# Substitutions in a nanobody directed at Csx3

The surface covered on Csx3, an archaeal CRISPR-associated protein, consisted of strands bearing aromatic and aliphatic side chains, bordered by loops and a short helical segment, with acidic residues scattered throughout.

Target sequence: MLSFKTRELDDFVLVHFEITSPIEPSILKSLKPPEVNPKKGVVLSGRGPVWLYGFLAHYYHPTAWVATYDPRLGAVVVQSHVPGVAPGDVFEINLEEVLV

Starting nanobody (VHH): QVQLQESGGGLVQPGGSLRLSCAASGFTLGNYGMSWVRQAPGEGREWVSYIRAKDGSTYYADSVKGRFTIARDNVKNTLYLLMDSLKSDDTAVYYCARAVGAPRTGGKLFSYDVWGQGTQVTVSS

Predicted structure:
Amino acid sequence: MLSFKTRELDDFVLVHFEITSPIEPSILKSLKPPEVNPKKGVVLSGRGPVWLYGFLAHYYHPTAWVATYDPRLGAVVVQSHVPGVAPGDVFEINLEEVLV
Amino acid sequence: QVQLQESGGGLVQPGGSLRLSCAASGFTLGNYGMSWVRQAPGEGREWVSYIRAKDGSTYYADSVKGRFTIARDNVKNTLYLLMDSLKSDDTAVYYCARAVGAPRTGGKLFSYDVWGQGTQVTVSS
């Protein structure tokens, strides 16, 4: 089972997913990730398969920028449409506090 | 609930000094990165300084390096900005803000979820 939580902040929306039971790639045929403010960046977080991250990063490509959360590094920007944010930029997020 | 309240602003002459305070309530200040951000009349917000939660590392905008010092007192749950060698260009409303995102490598992105009301600093010449 796949579920989403979102938290909107000043400059980005955190899109967090949780997987409580095994998922098959066929879920992508009907998956509707949360709608977000497209003027903000998106940070994707959650423990899950690479193909889900690929899908979500593509889904949110119209937003200001997209980052994926790495527990060792922080949010790693993978795509950006705006100046001042570039792929390879890394920023810290207090994930535990944001998700509360 | 979660609140930030700045104080310590005022009128000073160029070359003077001020200490701004930011009292935090409803959360433990030492668990969050914290910034000072200023806004001059008719201008956008300008980031001034940041202190990291975990290791207390401090960072400054080029315009204030060597003149300003950010510090925190975890016993009083208060953030400070010590401002020396003040210039007319430092005239602004100064806000403290609680960071939920801060740059680590490459960028200058900050994200804040709590802002104070601001305190006015005026450097008259």
């Amino acid at each position: 089972m796949l579920s989403f939580k979102t938290r909107e902040l000043d400059d980005f929306v955190l899109v967090h997913f949780e997987i409580t039971s095994p998922i098959e790639p066929s879920i992508l045929k009907s998956l509707k990730p949360p709608e977000v403010n497209p003027k903000k960046g998106v940070v994707l977080s959650g423990r899950g398969p690479v193909w889900l991250y690929g899908f979500l990063a593509h889904y949110y490509h119209p937003t200001a920028w997209v980052a994926t959360y790495d527990p060792r590094l922080g949010a790693v920007v993978v795509q950006s449409h705006v100046p001042g944010v570039a792929p390879g930029d890394v920023f810290e997020i207090n994930l535990e506090e944001v998700l509360v | 609930q979660v609140q930030l309240q700045e104080s310590g602003g005022g009128l000073v002459q160029p070359g003077g000094s001020l200490r701004l305070s930011c009292a935090a309530s409803g959360f433990t200040l030492g668990n969050y990165g914290m910034s000072w951000v200023r806004q001059a009349p008719g201008e956008g917000r300008e980031w001034v300084s940041y202190i990291r939660a975990k290791d207390g590392s401090t960072y400054y905008a080029d315009s204030v390096k060597g003149r300003f010092t950010i510090a925190r007192d975890n016993v009083k749950n208060t953030l400070y900005l010590l401002m020396d060698s003040l210039k007319s260009d430092d005239t602004a409303v100064y806000y403290c803000a609680r960071a939920v995102g801060a740059p680590r490598t490459g960028g200058k992105l900050f994200s804040y979820d709590v802002w104070g009301q601001g305190t006015q600093v005026t450097v008259s010449s």

All structures and outcomes were computed, and none was tested by experiment. Residues were numbered sequentially along each chain, without an antibody scheme. Each variant was compared with its parent sequence, the best design up to that point.

## G101A

Predicted affinity for the G101A variant rose sharply. The starting nanobody had no reliably modelled binding mode, whereas Ala101 in CDR3 rested against target Phe12 and Phe91. The added methyl group probably supplied hydrophobic contact while restraining the loop. The substitution was carried forward.

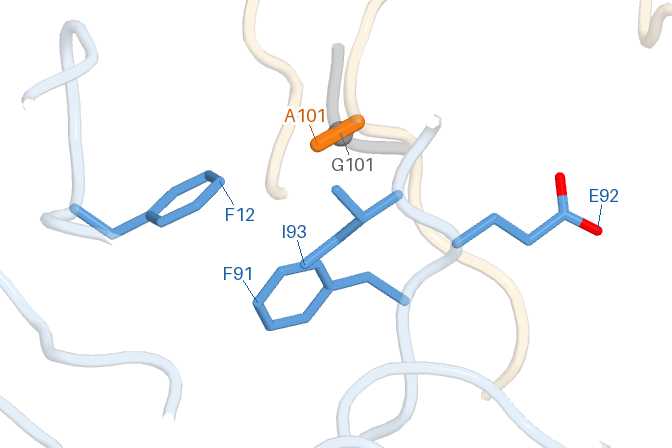
G101A beside target Phe12, Phe91, Glu92 and Ile93, with the old side chain gray, the new one orange and target residues blue. The close-ups each come from a single predicted structure, whose polar contacts are dashed; the text follows the consensus of the predictions, so the two can differ.

## A102L

Introduced next, A102L was a severe setback for predicted binding. Binder Ala102 had made a main-chain hydrogen bond with target Glu92; with leucine, no dependable complex emerged. Such closely paired backbones may have left little room for a bulky side chain.

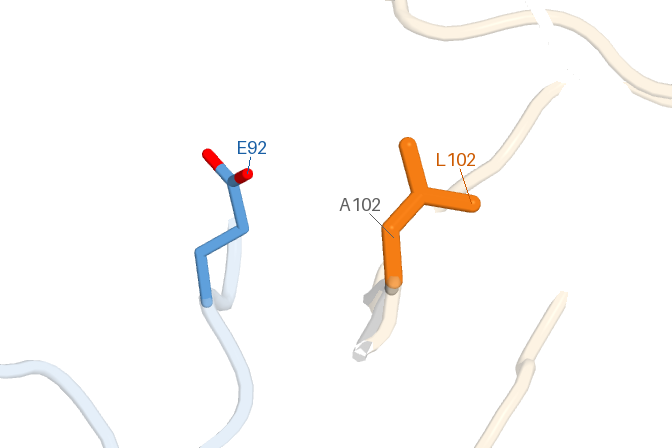
A102L beside target Glu92.

## Y50W and L109I

In the model, the Y50W/L109I variant performed on par with the parent sequence and was not retained. Tryptophan gave up the marginal contact of binder Tyr50 with target Glu92. Ile109, like leucine, lay against target Trp65 and Phe91, but exchanged Asp11 for Phe12 and Val85, plausibly suitable neighbours for an aliphatic group.

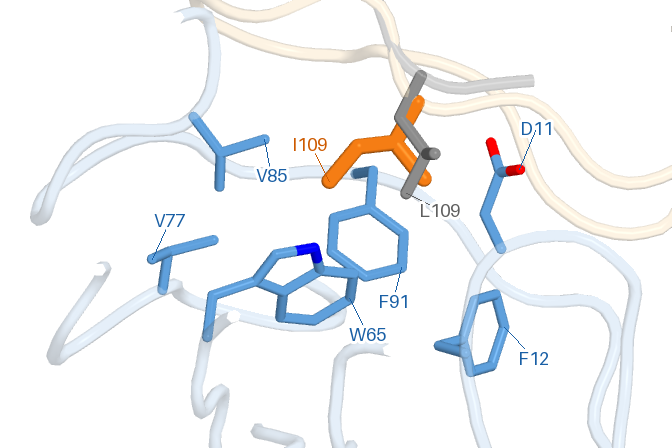
L109I among target Asp11, Phe12, Trp65, Val77, Val85 and Phe91.

## F110P and S111D

Following F110P and S111D, the complex was predicted to be far less stable. Binder Phe110 and Ser111 had only grazed the target segment from Leu9 to Phe12, yet the variant could not be placed with confidence. Proline may have distorted CDR3, or aspartate may have been repelled by target Asp10 and Asp11.

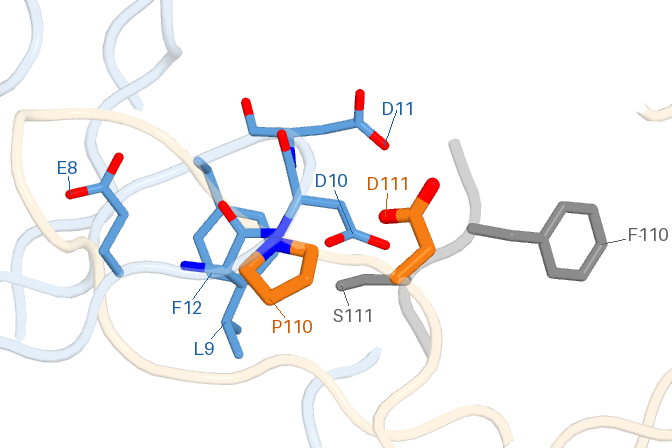
F110P and S111D laid onto the parent's pose, beside target Glu8 through Phe12.

## N31D and G107A

With N31D and G107A, the nanobody was expected to bind about as tightly, and the parent sequence stood. Binder position 31 made no persistent contact in either form. Ala107 packed against target Asp89 and hydrogen-bonded to it through the main chain, where glycine had scarcely touched. Binder Arg104 gained a salt bridge to target Glu92 but lost bonds to the Arg72 and Leu73 backbone, so gains and losses may have cancelled.

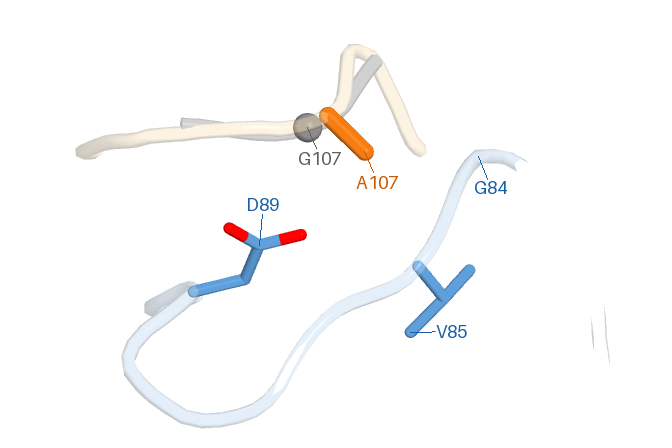
G107A beside target Gly84, Val85 and Asp89.

## Y50F

Predicted affinity for the Y50F variant stayed about the same. Removing the hydroxyl ended a faint contact between this CDR2 residue and target Glu92, which apparently contributed little. Tyrosine was kept.

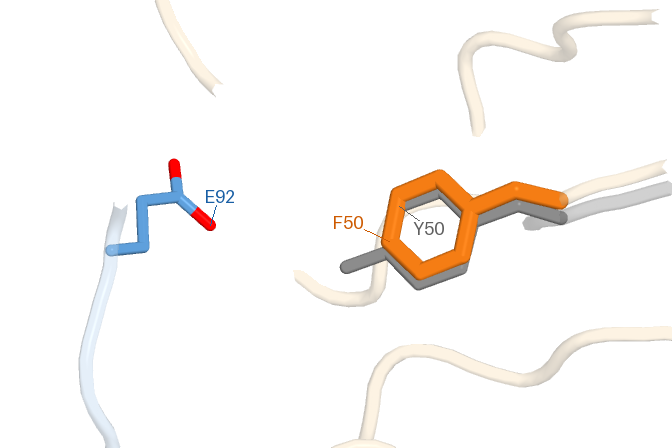
Y50F beside target Glu92.

## R104K and L109I

Introduced together, R104K and L109I improved predicted binding. Binder Lys104 lost arginine's hydrogen bond to the target Arg72 backbone, kept those to Leu73 and Val90, and added packing against Phe91. Binder Ile109 again reached target Phe12 and Val85. Better coverage of the hydrophobic patch was a plausible cause, although neither substitution was tested alone. Both entered the parent sequence.

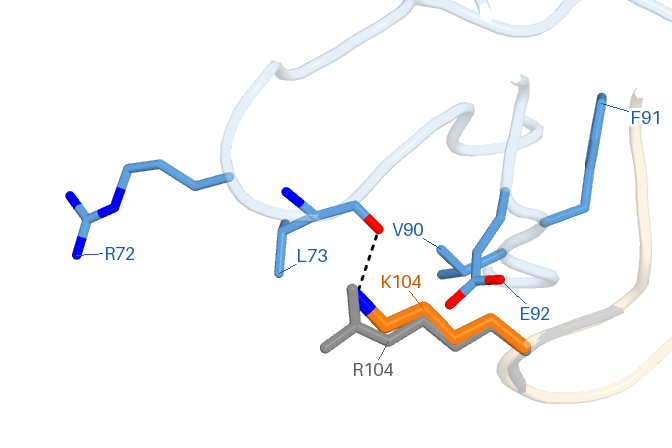
R104K among target Arg72, Leu73, Val90, Phe91 and Glu92.

## A102G and G107A

Against Csx3, the A102G/G107A variant was predicted to outperform the parent sequence, and replaced it. Gly102 preserved the main-chain bond to target Glu92, while Ala107 packed against target Val85 and Asp89 and bonded to the latter. Farther along CDR3, the Phe110 and Tyr112 backbones gained bonds to target Asp11 and Asp10, though some packing on Val90 and Phe91 was lost. Since G107A had earlier belonged to a neutral pair, its value may have depended on the surrounding loop.

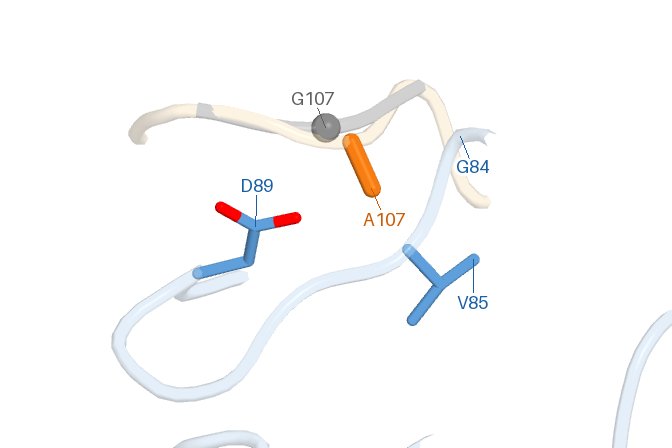
G107A with target Gly84, Val85 and Asp89.

## Y32F and T105G

After Y32F and T105G, the modelled complex was much less stable. Phe32 in CDR1 still lay against target Glu97 but, lacking the hydroxyl, no longer hydrogen-bonded to it. Binder Gly105 and Lys104 both lost their main-chain pairing with target Val90, suggesting that glycine had loosened this stretch. Either substitution could have been responsible.

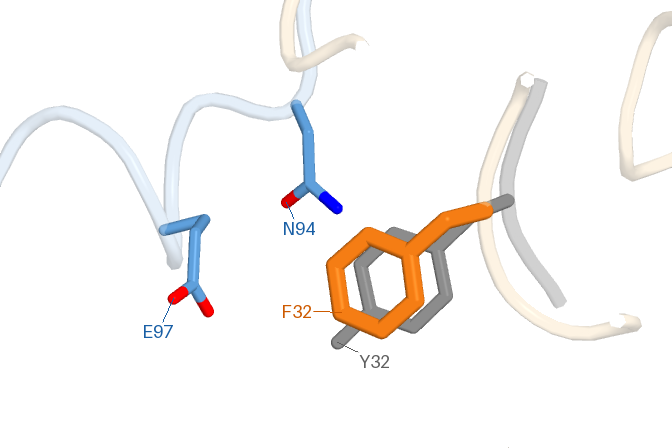
Y32F beside target Asn94 and Glu97.

## S111E and Y112F

With S111E and Y112F, weaker binding was expected. Binder Glu111 contacted the target loop more extensively than serine had, but brought a negative charge close to its Asp10 and Asp11. The backbone bonds from binder positions 110 and 112 to those aspartates disappeared, consistent with repulsion outweighing the added contact.

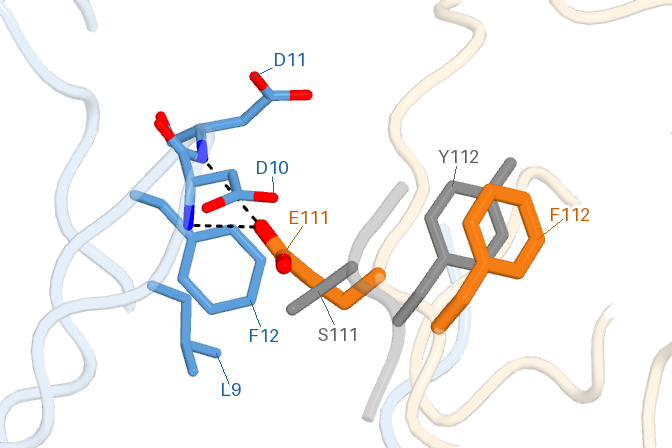
S111E and Y112F beside target Leu9, Asp10, Asp11 and Phe12.

## V100K and G106H

Predicted affinity for the V100K/G106H variant fell steeply. Binder Val100 had paired with the target Asn94 backbone and packed against Val98, while binder Gly106 had skimmed target Asp89. No reliable binding mode remained, perhaps because the larger side chains did not fit, however well lysine's charge suited an acidic surface.

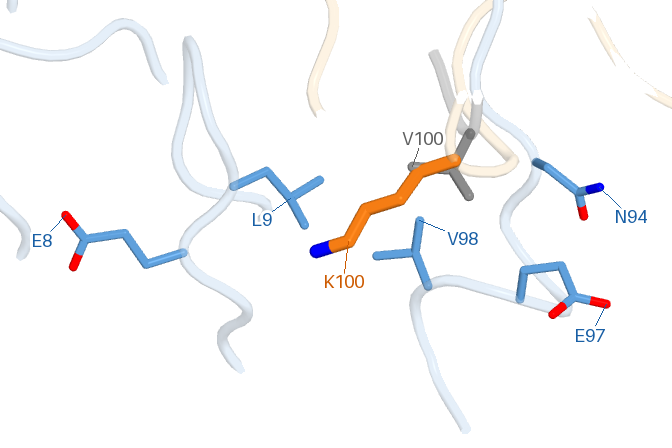
V100K laid onto the parent's pose, beside target Glu8, Leu9, Asn94, Glu97 and Val98.

## R52N and S111G

In this nanobody, R52N with S111G was neutral for predicted binding and was not adopted. The salt bridge from binder Arg52 to target Glu92 became a hydrogen bond, and Gly111 relinquished serine's packing against target Asp10. New main-chain pairing between binder Phe110 and target Asp11 may have helped compensate.

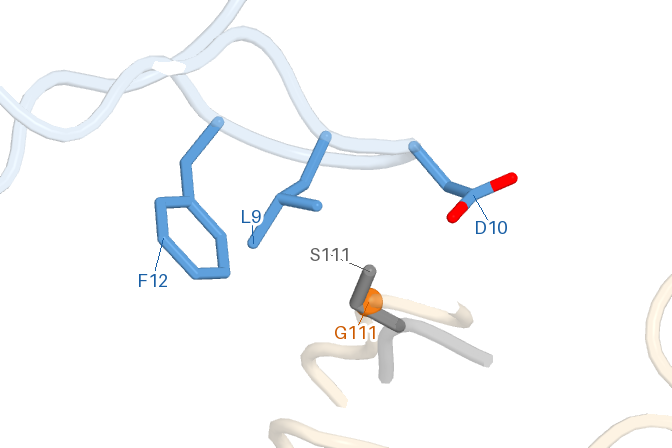
S111G beside target Leu9, Asp10 and Phe12.

## K54M and Y112N

The K54M/Y112N variant fared worse than the parent sequence in the prediction. Met54 lost lysine's glancing contact with target Glu92, while Asn112 preserved the backbone bond to target Asp10. These contacts did not explain the decline, although the loss of positive charge might have contributed.

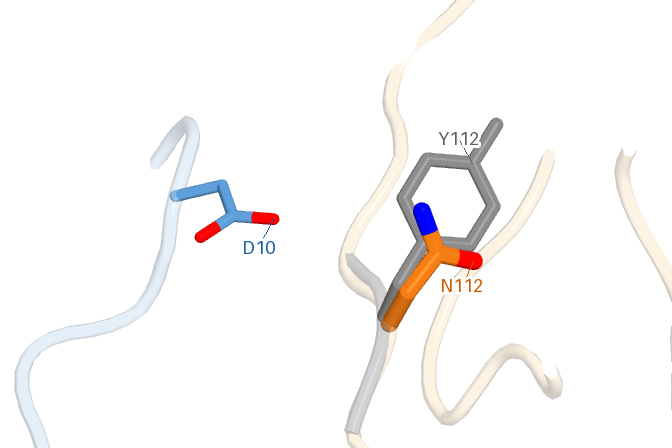
Y112N beside target Asp10.

## Y32A and A107V

Following Y32A and A107V, the computed stability of the complex dropped greatly. Ala32 lost both the hydrogen bond and the packing against target Glu97. Val107 reached target Phe91 but forfeited the backbone bond to Asp89. The extra hydrophobic contact apparently could not replace these interactions.

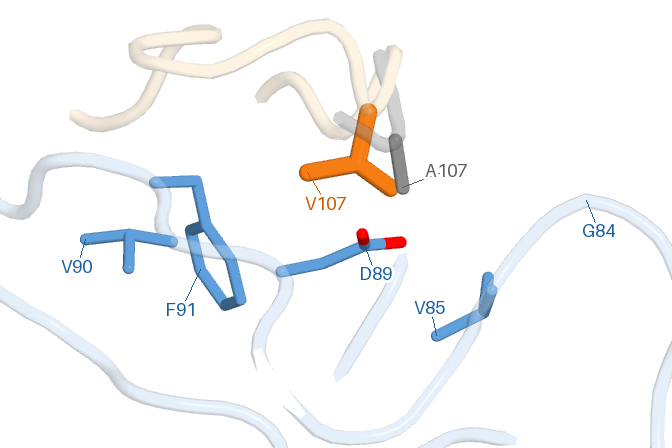
A107V among target Gly84, Val85, Asp89, Val90 and Phe91.

## R52L and A107K

With R52L and A107K, the nanobody was expected to bind far less tightly. Leu52 offered target Glu92 only packing in place of a salt bridge. Lys107 touched target Gly84 instead of Val85 and Asp89, and backbone bonds to target Asp10 and Asp11 vanished. The long side chain may have displaced CDR3, though its effect could not be separated from that of R52L.

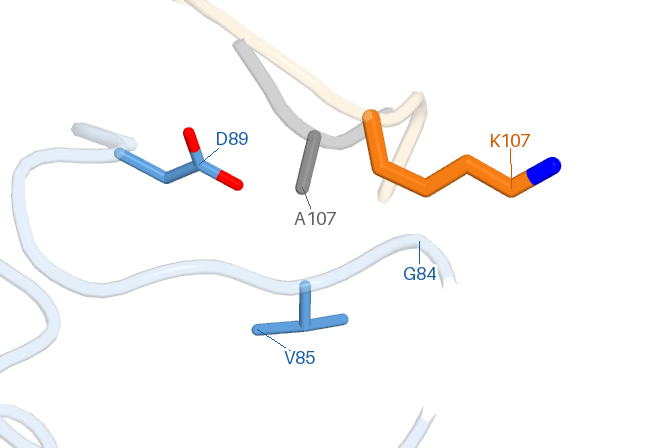
A107K beside target Gly84, Val85 and Asp89.

## T105V and G106A

Predicted affinity for the T105V/G106A variant went down. Val105 kept its main-chain bond with target Val90 and added packing there, while Ala106, like glycine, only brushed target Asp89. Neighbouring binder Ala107, however, lost its packing against target Val85 and its bond to Asp89, suggesting a shift in the loop.

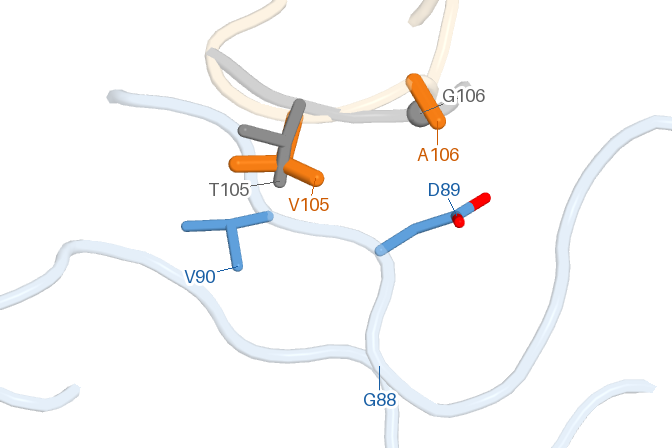
T105V and G106A beside target Gly88, Asp89 and Val90.

## V100N and Y112R

The combination of V100N and Y112R improved predicted binding and was retained. Asn100 preserved valine's contacts with target Asn94 and Val98, and Arg112 kept the backbone bond to target Asp10. Binder Phe110 and Ser111 gained bonds to the backbone of target Asp11 and Asp10, while binder Arg98 lost a salt bridge to target Glu97. Positive charge near the acidic loop may have helped, but neither substitution was isolated.

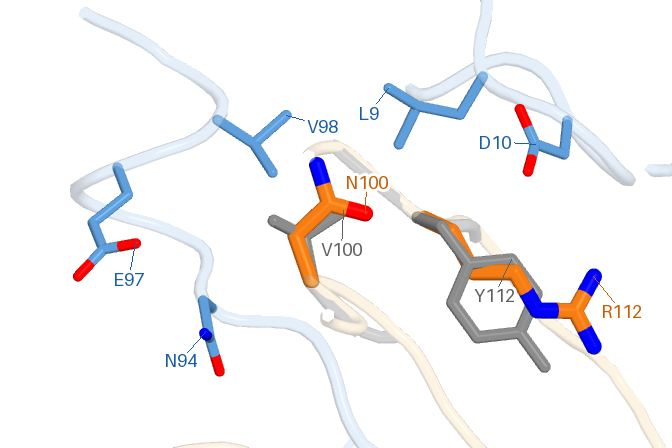
V100N and Y112R with target Leu9, Asp10, Asn94, Glu97 and Val98.

## The resulting interface

The best design combined G101A, R104K, L109I, A102G, G107A, V100N and Y112R. It formed a confidently modelled complex and was predicted to bind far better than the starting nanobody.

Final sequence: QVQLQESGGGLVQPGGSLRLSCAASGFTLGNYGMSWVRQAPGEGREWVSYIRAKDGSTYYADSVKGRFTIARDNVKNTLYLLMDSLKSDDTAVYYCARANAGPKTGAKIFSRDVWGQGTQVTVSS

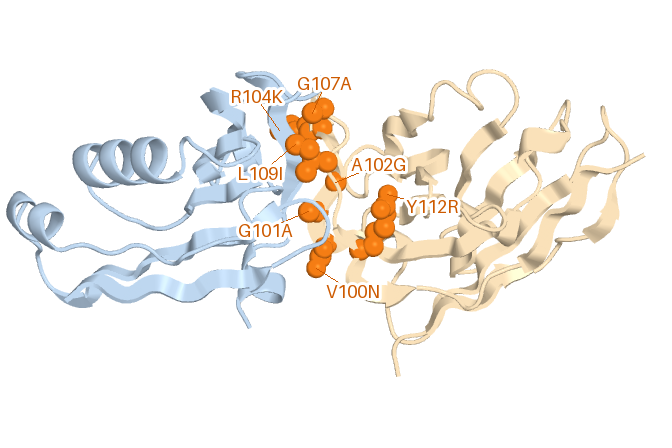
The whole final complex, with Csx3 pale blue, the nanobody pale orange and side chains that differ from the start as orange spheres.

The predictions favored a CDR3 that paired its backbone with the target's, joining binder positions 100, 102, 104 and 105 to target Asn94, Glu92 and Val90. Small residues suited this close approach: alanine at binder positions 101 and 107, and glycine at 102 and 106. Binder Ala101 and Ile109 covered the aromatic patch of target Phe12, Trp65 and Phe91, while Asn100, Lys104 and Thr105 completed the preferred loop.

Around this core, the favored designs met the target's acids with hydrogen-bond donors or positive charge: binder Tyr32 at Glu97, arginine or asparagine at position 52 for Glu92, and Ser111 and Arg112 beside Asp10. The predictions argued against leucine at binder position 102 and, on the evidence of paired substitutions only, against larger residues at 106 or 107, lysine at 100, glycine at 105, proline at 110, acidic residues at 111 and replacement of Tyr32.